Biochemist: A phenylalanine stands out on one of the target's strands, the only aromatic residue in a stretch of valines and glutamines. The target is the nascent polypeptide-associated complex protein of a Candidatus Woesearchaeota archaeon, and the binder is a nanobody, with both chains numbered sequentially.

Target: MFGLKIKDMMKAMQKLGIKQEKVDSEEVVISCKDKDIVIKNPDVVIVDFQGQKVFQISGVIEERKKIGISDEDVSLVAEKAGVSEEKAREALEEAGGDIAKALLKLEKGE

Starting nanobody: QVQLQESGGGLVQAGGSLRLSCAASGTIRGINVMGWYRQAPGKERELVASILGGRLTGYADSVKGRFTISRDNAKNTVYLQMNSLKPEDTAVYYCAVLLFAASPSEENELYWGQGTQVTVSS

In silico complex, binder last:
């Protein structure tokens, strides 16, 4: 029979360091070892509990394979093929991160 | 549509202990904070303790070290263990749950129990 309105509840919670945060987000990416989990145009709600943030994220979930191209791989391809690091990175991206395939492409396509 | 049922209130001597329980029925999903509020006669209602996710807890300064909030997520039940009770802890204790909206365009939802009386005699 007796209750506070949401506004009063939120004020009391803020005194304990509990607050809701607004975020307009175009994309959420969860970067995993072997894949990315991507949510485009997500709904994101944040509750900050005394400095610890809790996220609720909803929307359409997509998975993408991670392209594992390191700067070391780029330098190796560039050195072996005799090309710029920019061209080496492009070849690695086209080869899905496979150094041998990237080198073959650079030899064939001059 | 969340319904909350408190139990465990009563009369206890100063220095004693009580354990309040609040069982929730209905659908609780998403981020939610359950907690205990109290109101003594002639005083404003105050937040006593709150819990999120079974681990994140917050307490009013007046009860820190004496009260412990806990939650059984499988049963949707929140507990308040009250130790070293003082006459100034005398109040009606209310359980509440705040459901945070799933999107920024929706509104949060607040549900209250009916309250349980705790009386601490000197």
């Amino acid at each position: 029979m007796f209750g506070l309105k949401i506004k009063d509840m939120m004020k009391a919670m803020q005194k304990l360091g509990i607050k809701q945060e607004k975020v307009d987000s175009e994309e959420v990416v969860i970067s995993c070892k072997d894949k990315d989990i991507v949510i485009k145009n997500p709904d994101v709600v944040i509750v900050d509990f005394q400095g610890q943030k809790v996220f609720q994220i909803s929307g359409v979930i997509e998975e993408r394979k991670k392209i594992g191209i390191s700067d070391e791989d780029v330098s190796l391809v560039a050195e072996k093929a005799g090309v710029s690091e920019e061209k080496a990175r492009e070849a690695l991206e086209e080869a899905g991160g496979d150094i041998a395939k990237a080198l073959l492409k650079l030899e064939k396509g001059e | 549509q969340v319904q909350l049922q408190e139990s465990g209130g009563g009369l206890v001597q100063a220095g004693g202990s009580l354990r309040l329980s609040c069982a929730a029925s209905g659908t609780i999903r998403g981020i939610n904070v359950m907690g205990w509020y109290r109101q003594a006669p002639g005083k404003e209602r105050e937040l006593v303790a709150s819990i999120l996710g079974g681990r994140l807890t917050g307490y009013a300064d007046s009860v820190k070290g004496r009260f412990t909030i806990s939650r059984d997520n499988a049963k949707n039940t929140v507990y308040l263990q009250m130790n070293s009770l003082k006459p100034e802890d005398t109040a009606v204790y209310y359980c509440a749950v705040l459901l945070f909206a799933a999107s920024p365009s929706e509104e949060n939802e607040l549900y209250w129990g009916q309250g349980t009386q705790v009386t601490v005699s000197s």

Structural biologist: That is target F49, and the site runs from its strands across a methionine-rich helix to the N-terminal loop. Every structure and effect on binding here is a model's plausible guess, not a measurement.

Biochemist: The first trial is L56R, in the binder's CDR2, where leucine rests against target F49 and Q52. What is its impact on binding strength?

Structural biologist: Predicted binding falls sharply, and the model cannot place the nanobody reliably. A charged, flexible arginine probably covers the aromatic ring poorly.

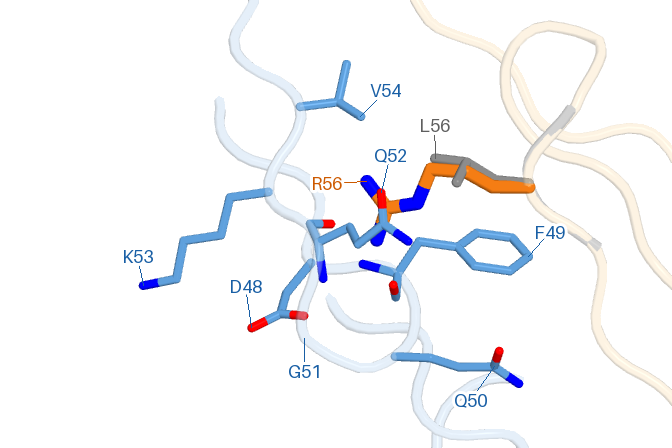
L56R overlaid on the parent's pose near target F49, Q52 and V54, with the old side chain gray, the new one orange and target residues blue. Here and below, any dashes link polar atoms that lie close in one sampled model; some don't hold up in repeat predictions, and the text doesn't count them.

Biochemist: Binder F100, in CDR3, contacts target M10, M13, Q20 and V47. How would binding shift with F100Y?

Structural biologist: It is predicted to strengthen, so this becomes the parent sequence, the best so far and the base for further edits. Tyrosine keeps Q20 and V47 but leaves the methionines. Its hydroxyl may suit the polar surroundings of Q20, though no hydrogen bond appears.

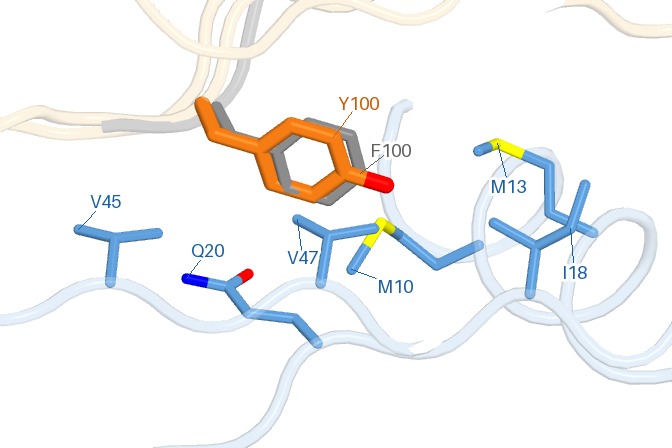
F100Y with target M10, M13, Q20 and V47.

Biochemist: Can L56I, at the binder leucine beside target F49 and Q52, be regarded as beneficial?

Structural biologist: No, it is predicted to be highly detrimental, leaving no dependable pose. Isoleucine is just as hydrophobic but branches nearer the backbone, so leucine's shape seems to matter.

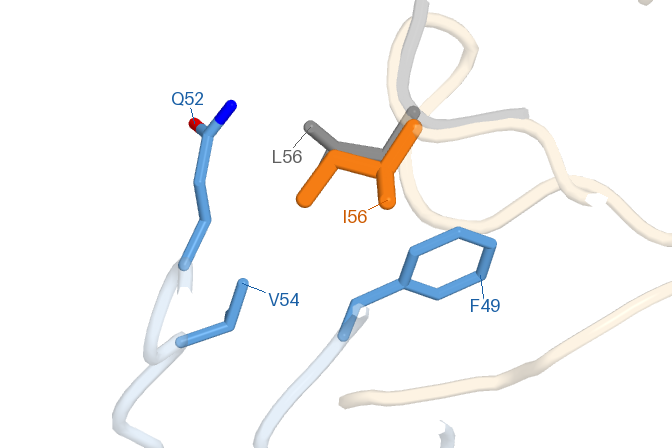
L56I overlaid on the parent's pose, beside target F49, Q52 and V54.

Biochemist: In CDR2, binder T57 grazes target F49 and Q50, and Y59 grazes L16. What does T57V/Y59W do to binding strength?

Structural biologist: The computed strength drops steeply, and the arrangement becomes uncertain. One edit removes a hydroxyl and the other enlarges a ring, but this trial cannot separate their effects.

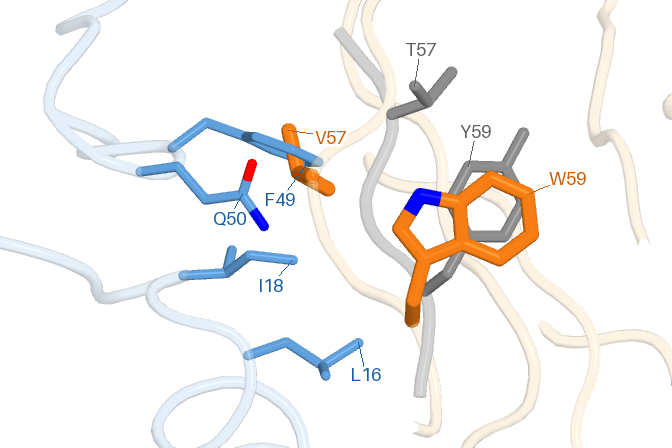
T57V/Y59W overlaid on the parent's pose, near target L16, I18, F49 and Q50.

Biochemist: How would binding shift with L56G/Y100F? Binder L56 lies against target F49 and Q52, and Y100 against Q20 and V47.

Structural biologist: It is expected to weaken greatly, with no trustworthy placement. Glycine strips a side chain from F49, while Y100F undoes the earlier gain, so both may contribute.

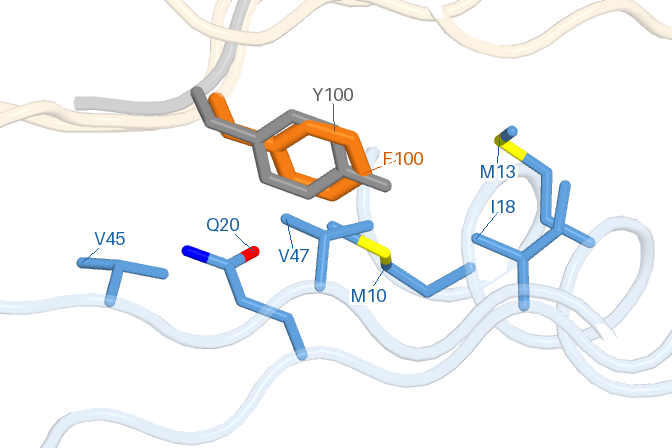
Y100F with target M10, M13, Q20 and V47.

Biochemist: Binder T57 only brushes target F49 and Q50. Does T57Q help engagement?

Structural biologist: No, the prediction is much worse, and no convincing complex forms in the model. Such faint contacts don't explain that, though threonine may help shape CDR2.

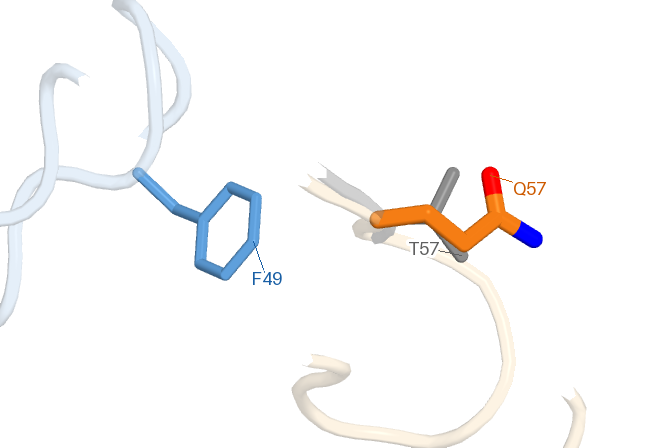
T57Q overlaid on the parent's pose, near target F49.

Biochemist: Binder I31, in CDR1, lies across target V47, V54, F55 and Q56, with a backbone hydrogen bond to Q56. Binder S50 skims target L16, I18 and F49. What is the impact of I31T/S50N?

Structural biologist: Predicted binding decreases heavily, and the pose is unresolved. Threonine offers the valines less hydrophobic surface, and asparagine may crowd its nonpolar neighbours. Either could be responsible.

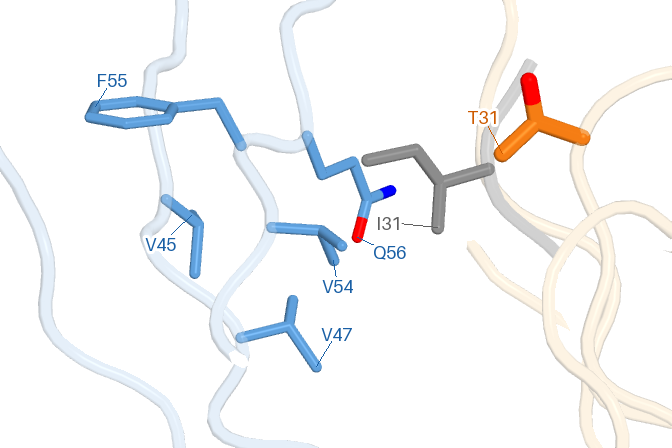
I31T with target V47, V54, F55 and Q56.

Biochemist: How would binding respond to Y59I alone, where the binder's tyrosine just reaches target L16?

Structural biologist: It would likely weaken, according to the model. Isoleucine makes the same glancing contact, so the contacts leave the loss unexplained.

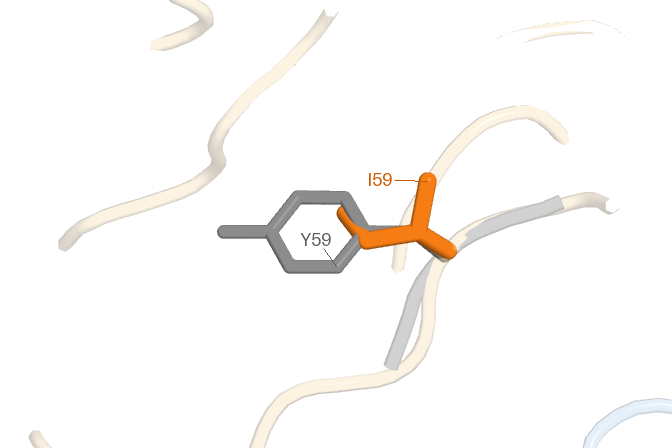
Y59I, with no target residue close enough to be drawn.

Biochemist: Binder A102, in CDR3, lightly touches target D43, V45, Q56 and S58. Is A102W beneficial?

Structural biologist: No, it is predicted to do severe harm, and the docking becomes unreliable. There is probably no room for an indole where the loop passes those strands.

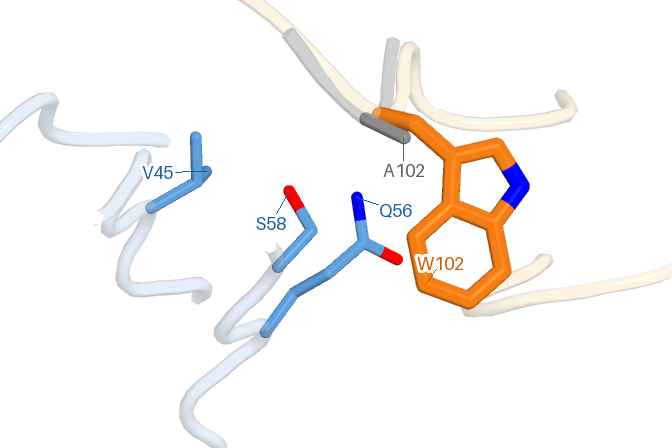
A102W with target V45, Q56 and S58.

Biochemist: What does Y100N do to binding strength, replacing the binder's ring against target Q20 and V47?

Structural biologist: Modelled binding falls a long way, with no settled pose. Asparagine is polar but short, which suggests that this position needs the ring's reach and surface.

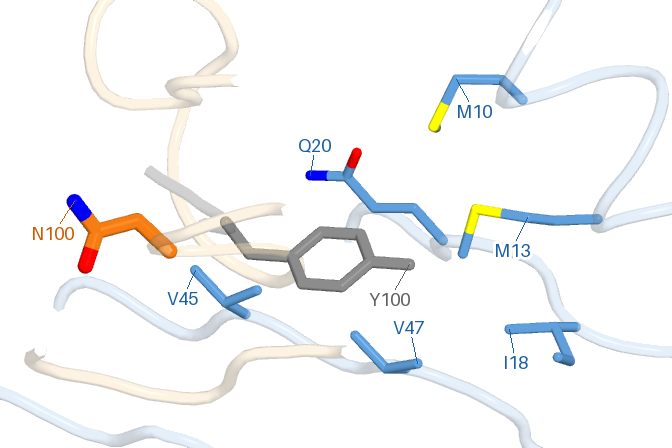
Y100N overlaid on the parent's pose, near target M13, Q20 and V47.

Biochemist: How would binding shift with I31Y, at the binder residue spanning target V47, V54, F55 and Q56?

Structural biologist: It is predicted to weaken drastically, and the model finds no clear placement. A long, rigid tyrosine may fit badly where isoleucine nestles against the valines.

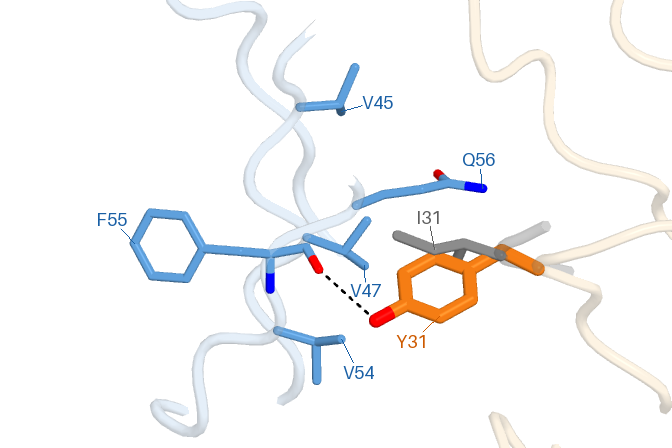
I31Y with target V47, V54, F55 and Q56.

Biochemist: Binder M34, in CDR1, has no steady target contact, and G58, in CDR2, skirts target L16, F49 and Q50. Can M34F/G58A be considered beneficial?

Structural biologist: Yes, the prediction improves, and both edits enter the parent sequence. A58 now sits firmly against L16 and F49, while F34 still has no steady contact and binder R45 loses target G3. The methyl plausibly fills a small gap, but F34 could help from within the fold, so neither gets sole credit.

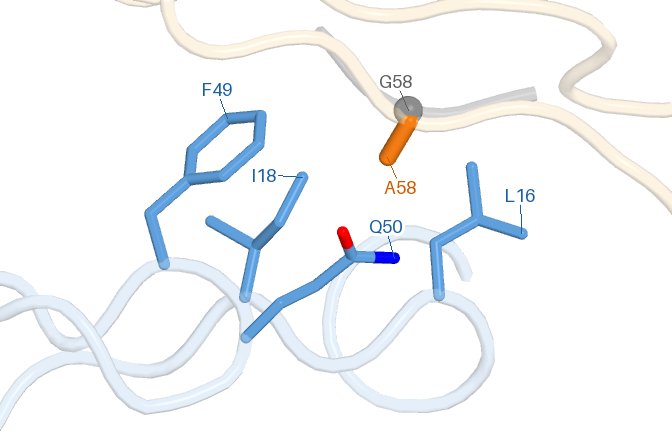
G58A with target L16, I18, F49 and Q50.

Biochemist: Binder L110, in CDR3, leans on target I6 and M9. What is the impact of L110N?

Structural biologist: Predicted binding strength increases, and the edit joins the parent sequence. Asparagine keeps both contacts and adds a hydrogen bond to the backbone of target L4, which probably helps secure the N-terminal loop. Binder A58 also gains target Q50, and W112 gains G3.

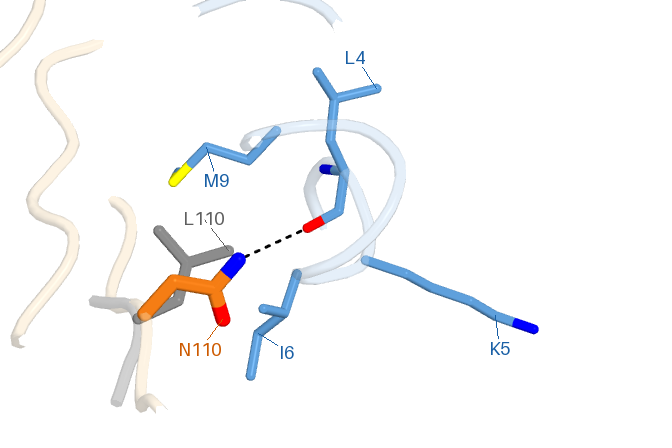
L110N with target L4, K5, I6 and M9.

Biochemist: Binder I31 now contacts target V47, V54 and Q56, and L56 still meets F49 and Q52. How would binding shift with I31L/L56G?

Structural biologist: It is expected to weaken a great deal. L31 keeps isoleucine's contacts, but G56 hardly reaches F49 and Q52, and binder L98 loses target M10. Binder A101 and A102 gain backbone hydrogen bonds to target Q56 and S58, and N108 gains I6, without compensating. Uncovering F49 is a likely cause, though I31L may share the blame.

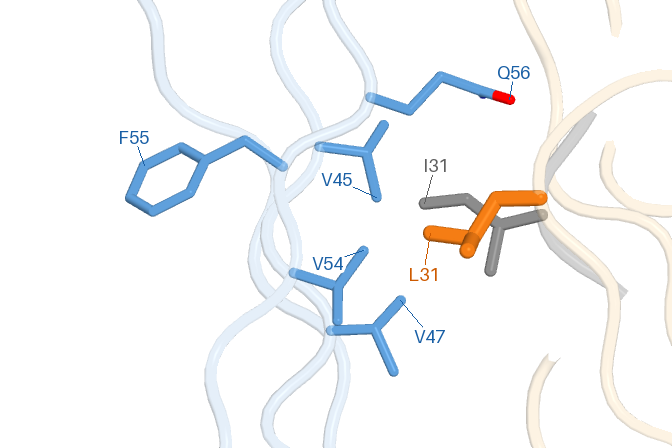
I31L with target V47, V54, F55 and Q56.

Biochemist: Binder A58 touches target L16, F49 and Q50, while N110 bonds to the L4 backbone and touches I6 and M9. Is A58R/N110L beneficial?

Structural biologist: No, it is computed to be very damaging, and the pose becomes doubtful. Arginine brings bulk and charge to a largely hydrophobic spot, and leucine cannot make asparagine's side-chain hydrogen bond. Both could matter.

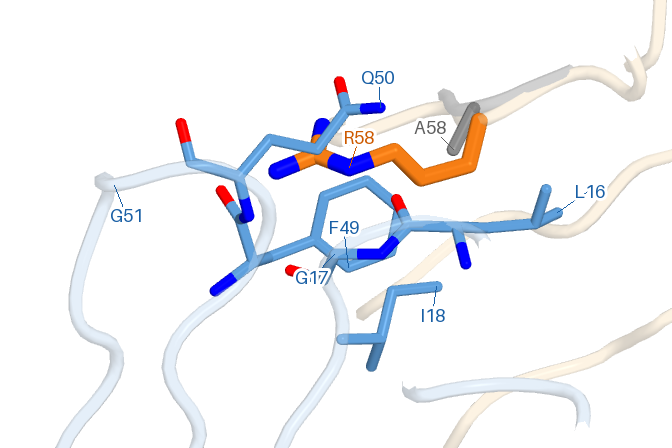
A58R overlaid on the parent's pose, near target L16, I18, F49 and Q50.

Biochemist: What is the impact of I31F/Y100F? Binder I31 meets target V47, V54 and Q56, and Y100 meets Q20 and V47.

Structural biologist: Predicted binding decreases. F31 retains its partners and the backbone hydrogen bond, and adds target F55, while F100 keeps Q20 and V47. The contacts don't explain the decline, although it fits the earlier preference for tyrosine at 100.

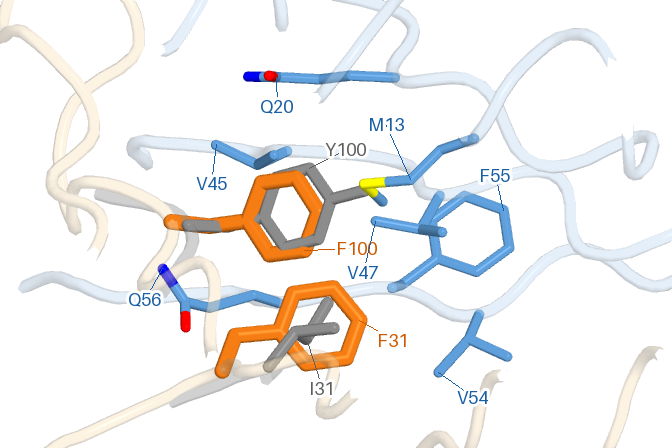
I31F/Y100F with target Q20, V47, V54, F55 and Q56.

Biochemist: Binder L52, in CDR2, sits against target F49 and V54. How would binding shift with L52R?

Structural biologist: It is predicted to weaken severely. Arginine hydrogen-bonds to target Q20 and Q56 and touches V47 and F49, and binder L56, T57 and A58 gain contacts. But binder I31 loses V47, V54 and its backbone bond to Q56. Arginine seems to buy its bonds by displacing CDR1.

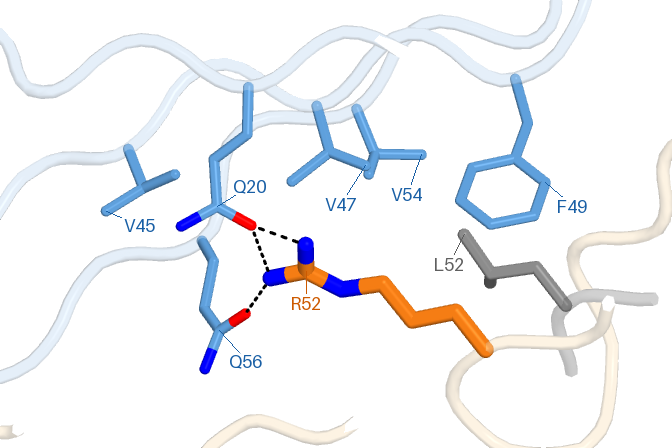
L52R with target Q20, V47, F49, V54 and Q56.

Biochemist: Can A58L, at the binder alanine facing target L16, F49 and Q50, be regarded as beneficial?

Structural biologist: No, it is detrimental in the prediction. Leucine keeps those partners and adds target I18, while binder S50 gains F49 and Q114 gains F2. More contact need not mean a better fit, and the gap may suit only a small side chain.

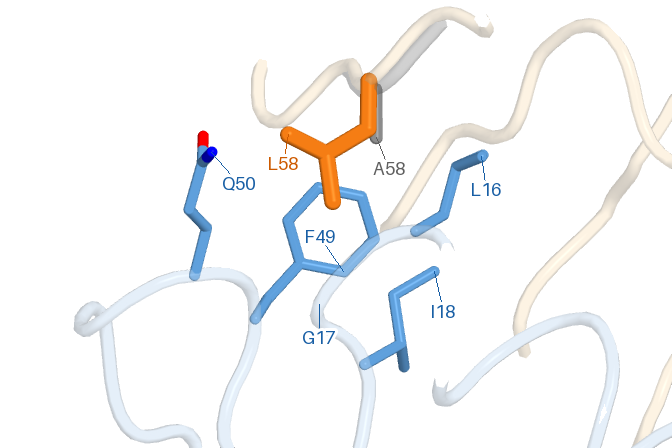
A58L with target L16, I18, F49 and Q50.

Biochemist: What does L52F do to binding strength, given the binder leucine's contacts with target F49 and V54?

Structural biologist: The computed strength drops substantially. Phenylalanine touches the same pair, and binder L98 loses target M10. That hardly explains so large a fall, though a rigid ring may fit less comfortably than leucine.

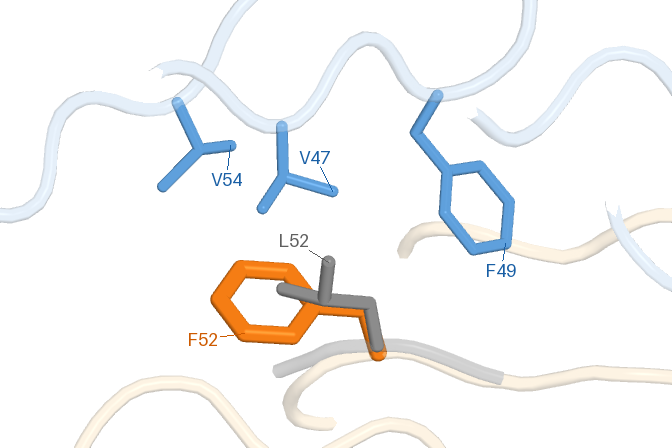
L52F with target V47, F49 and V54.

Biochemist: Which design comes out best overall?

Structural biologist: The one carrying M34F/G58A/F100Y/L110N, which is predicted to bind far better than the starting nanobody, with a confidently modelled interface.

Its sequence: QVQLQESGGGLVQAGGSLRLSCAASGTIRGINVFGWYRQAPGKERELVASILGGRLTAYADSVKGRFTISRDNAKNTVYLQMNSLKPEDTAVYYCAVLLYAASPSEENENYWGQGTQVTVSS

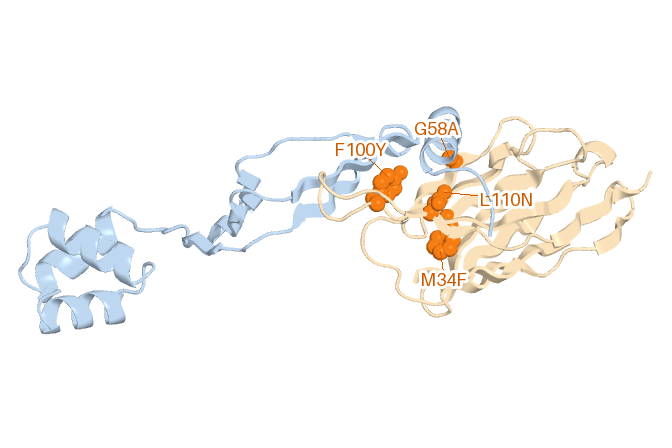
The whole final complex, with the target pale blue, the binder pale orange and the side chains that differ from the start as orange spheres.

Biochemist: So what does this target want from a binder?

Structural biologist: On the strands, the predictions favor closely fitted aliphatic side chains: binder L52 and L56 around target F49, and I31 against the valines, with its backbone bonded to Q56. They favor a small alanine at 58 between target L16 and F49, tested together with F34, and tyrosine at 100 against Q20 and V47, near binder N108's hydrogen bond to Q20.

Along the target's helix, binder V33, Y37, L47 and L98 supply hydrophobic cover, though no trial varies them. At the N-terminal loop, the predictions favor asparagine at 110, which joins W112 in hydrogen-bonding to the backbone of target L4.

They disfavor arginine around F49, extra bulk at binder positions 31, 52, 58 and 102, and a short polar residue at 100. Even L56I, and edits at the lightly touching T57 and Y59, cost predicted binding, so the model favors preserving the shape of CDR2 over simply adding contacts.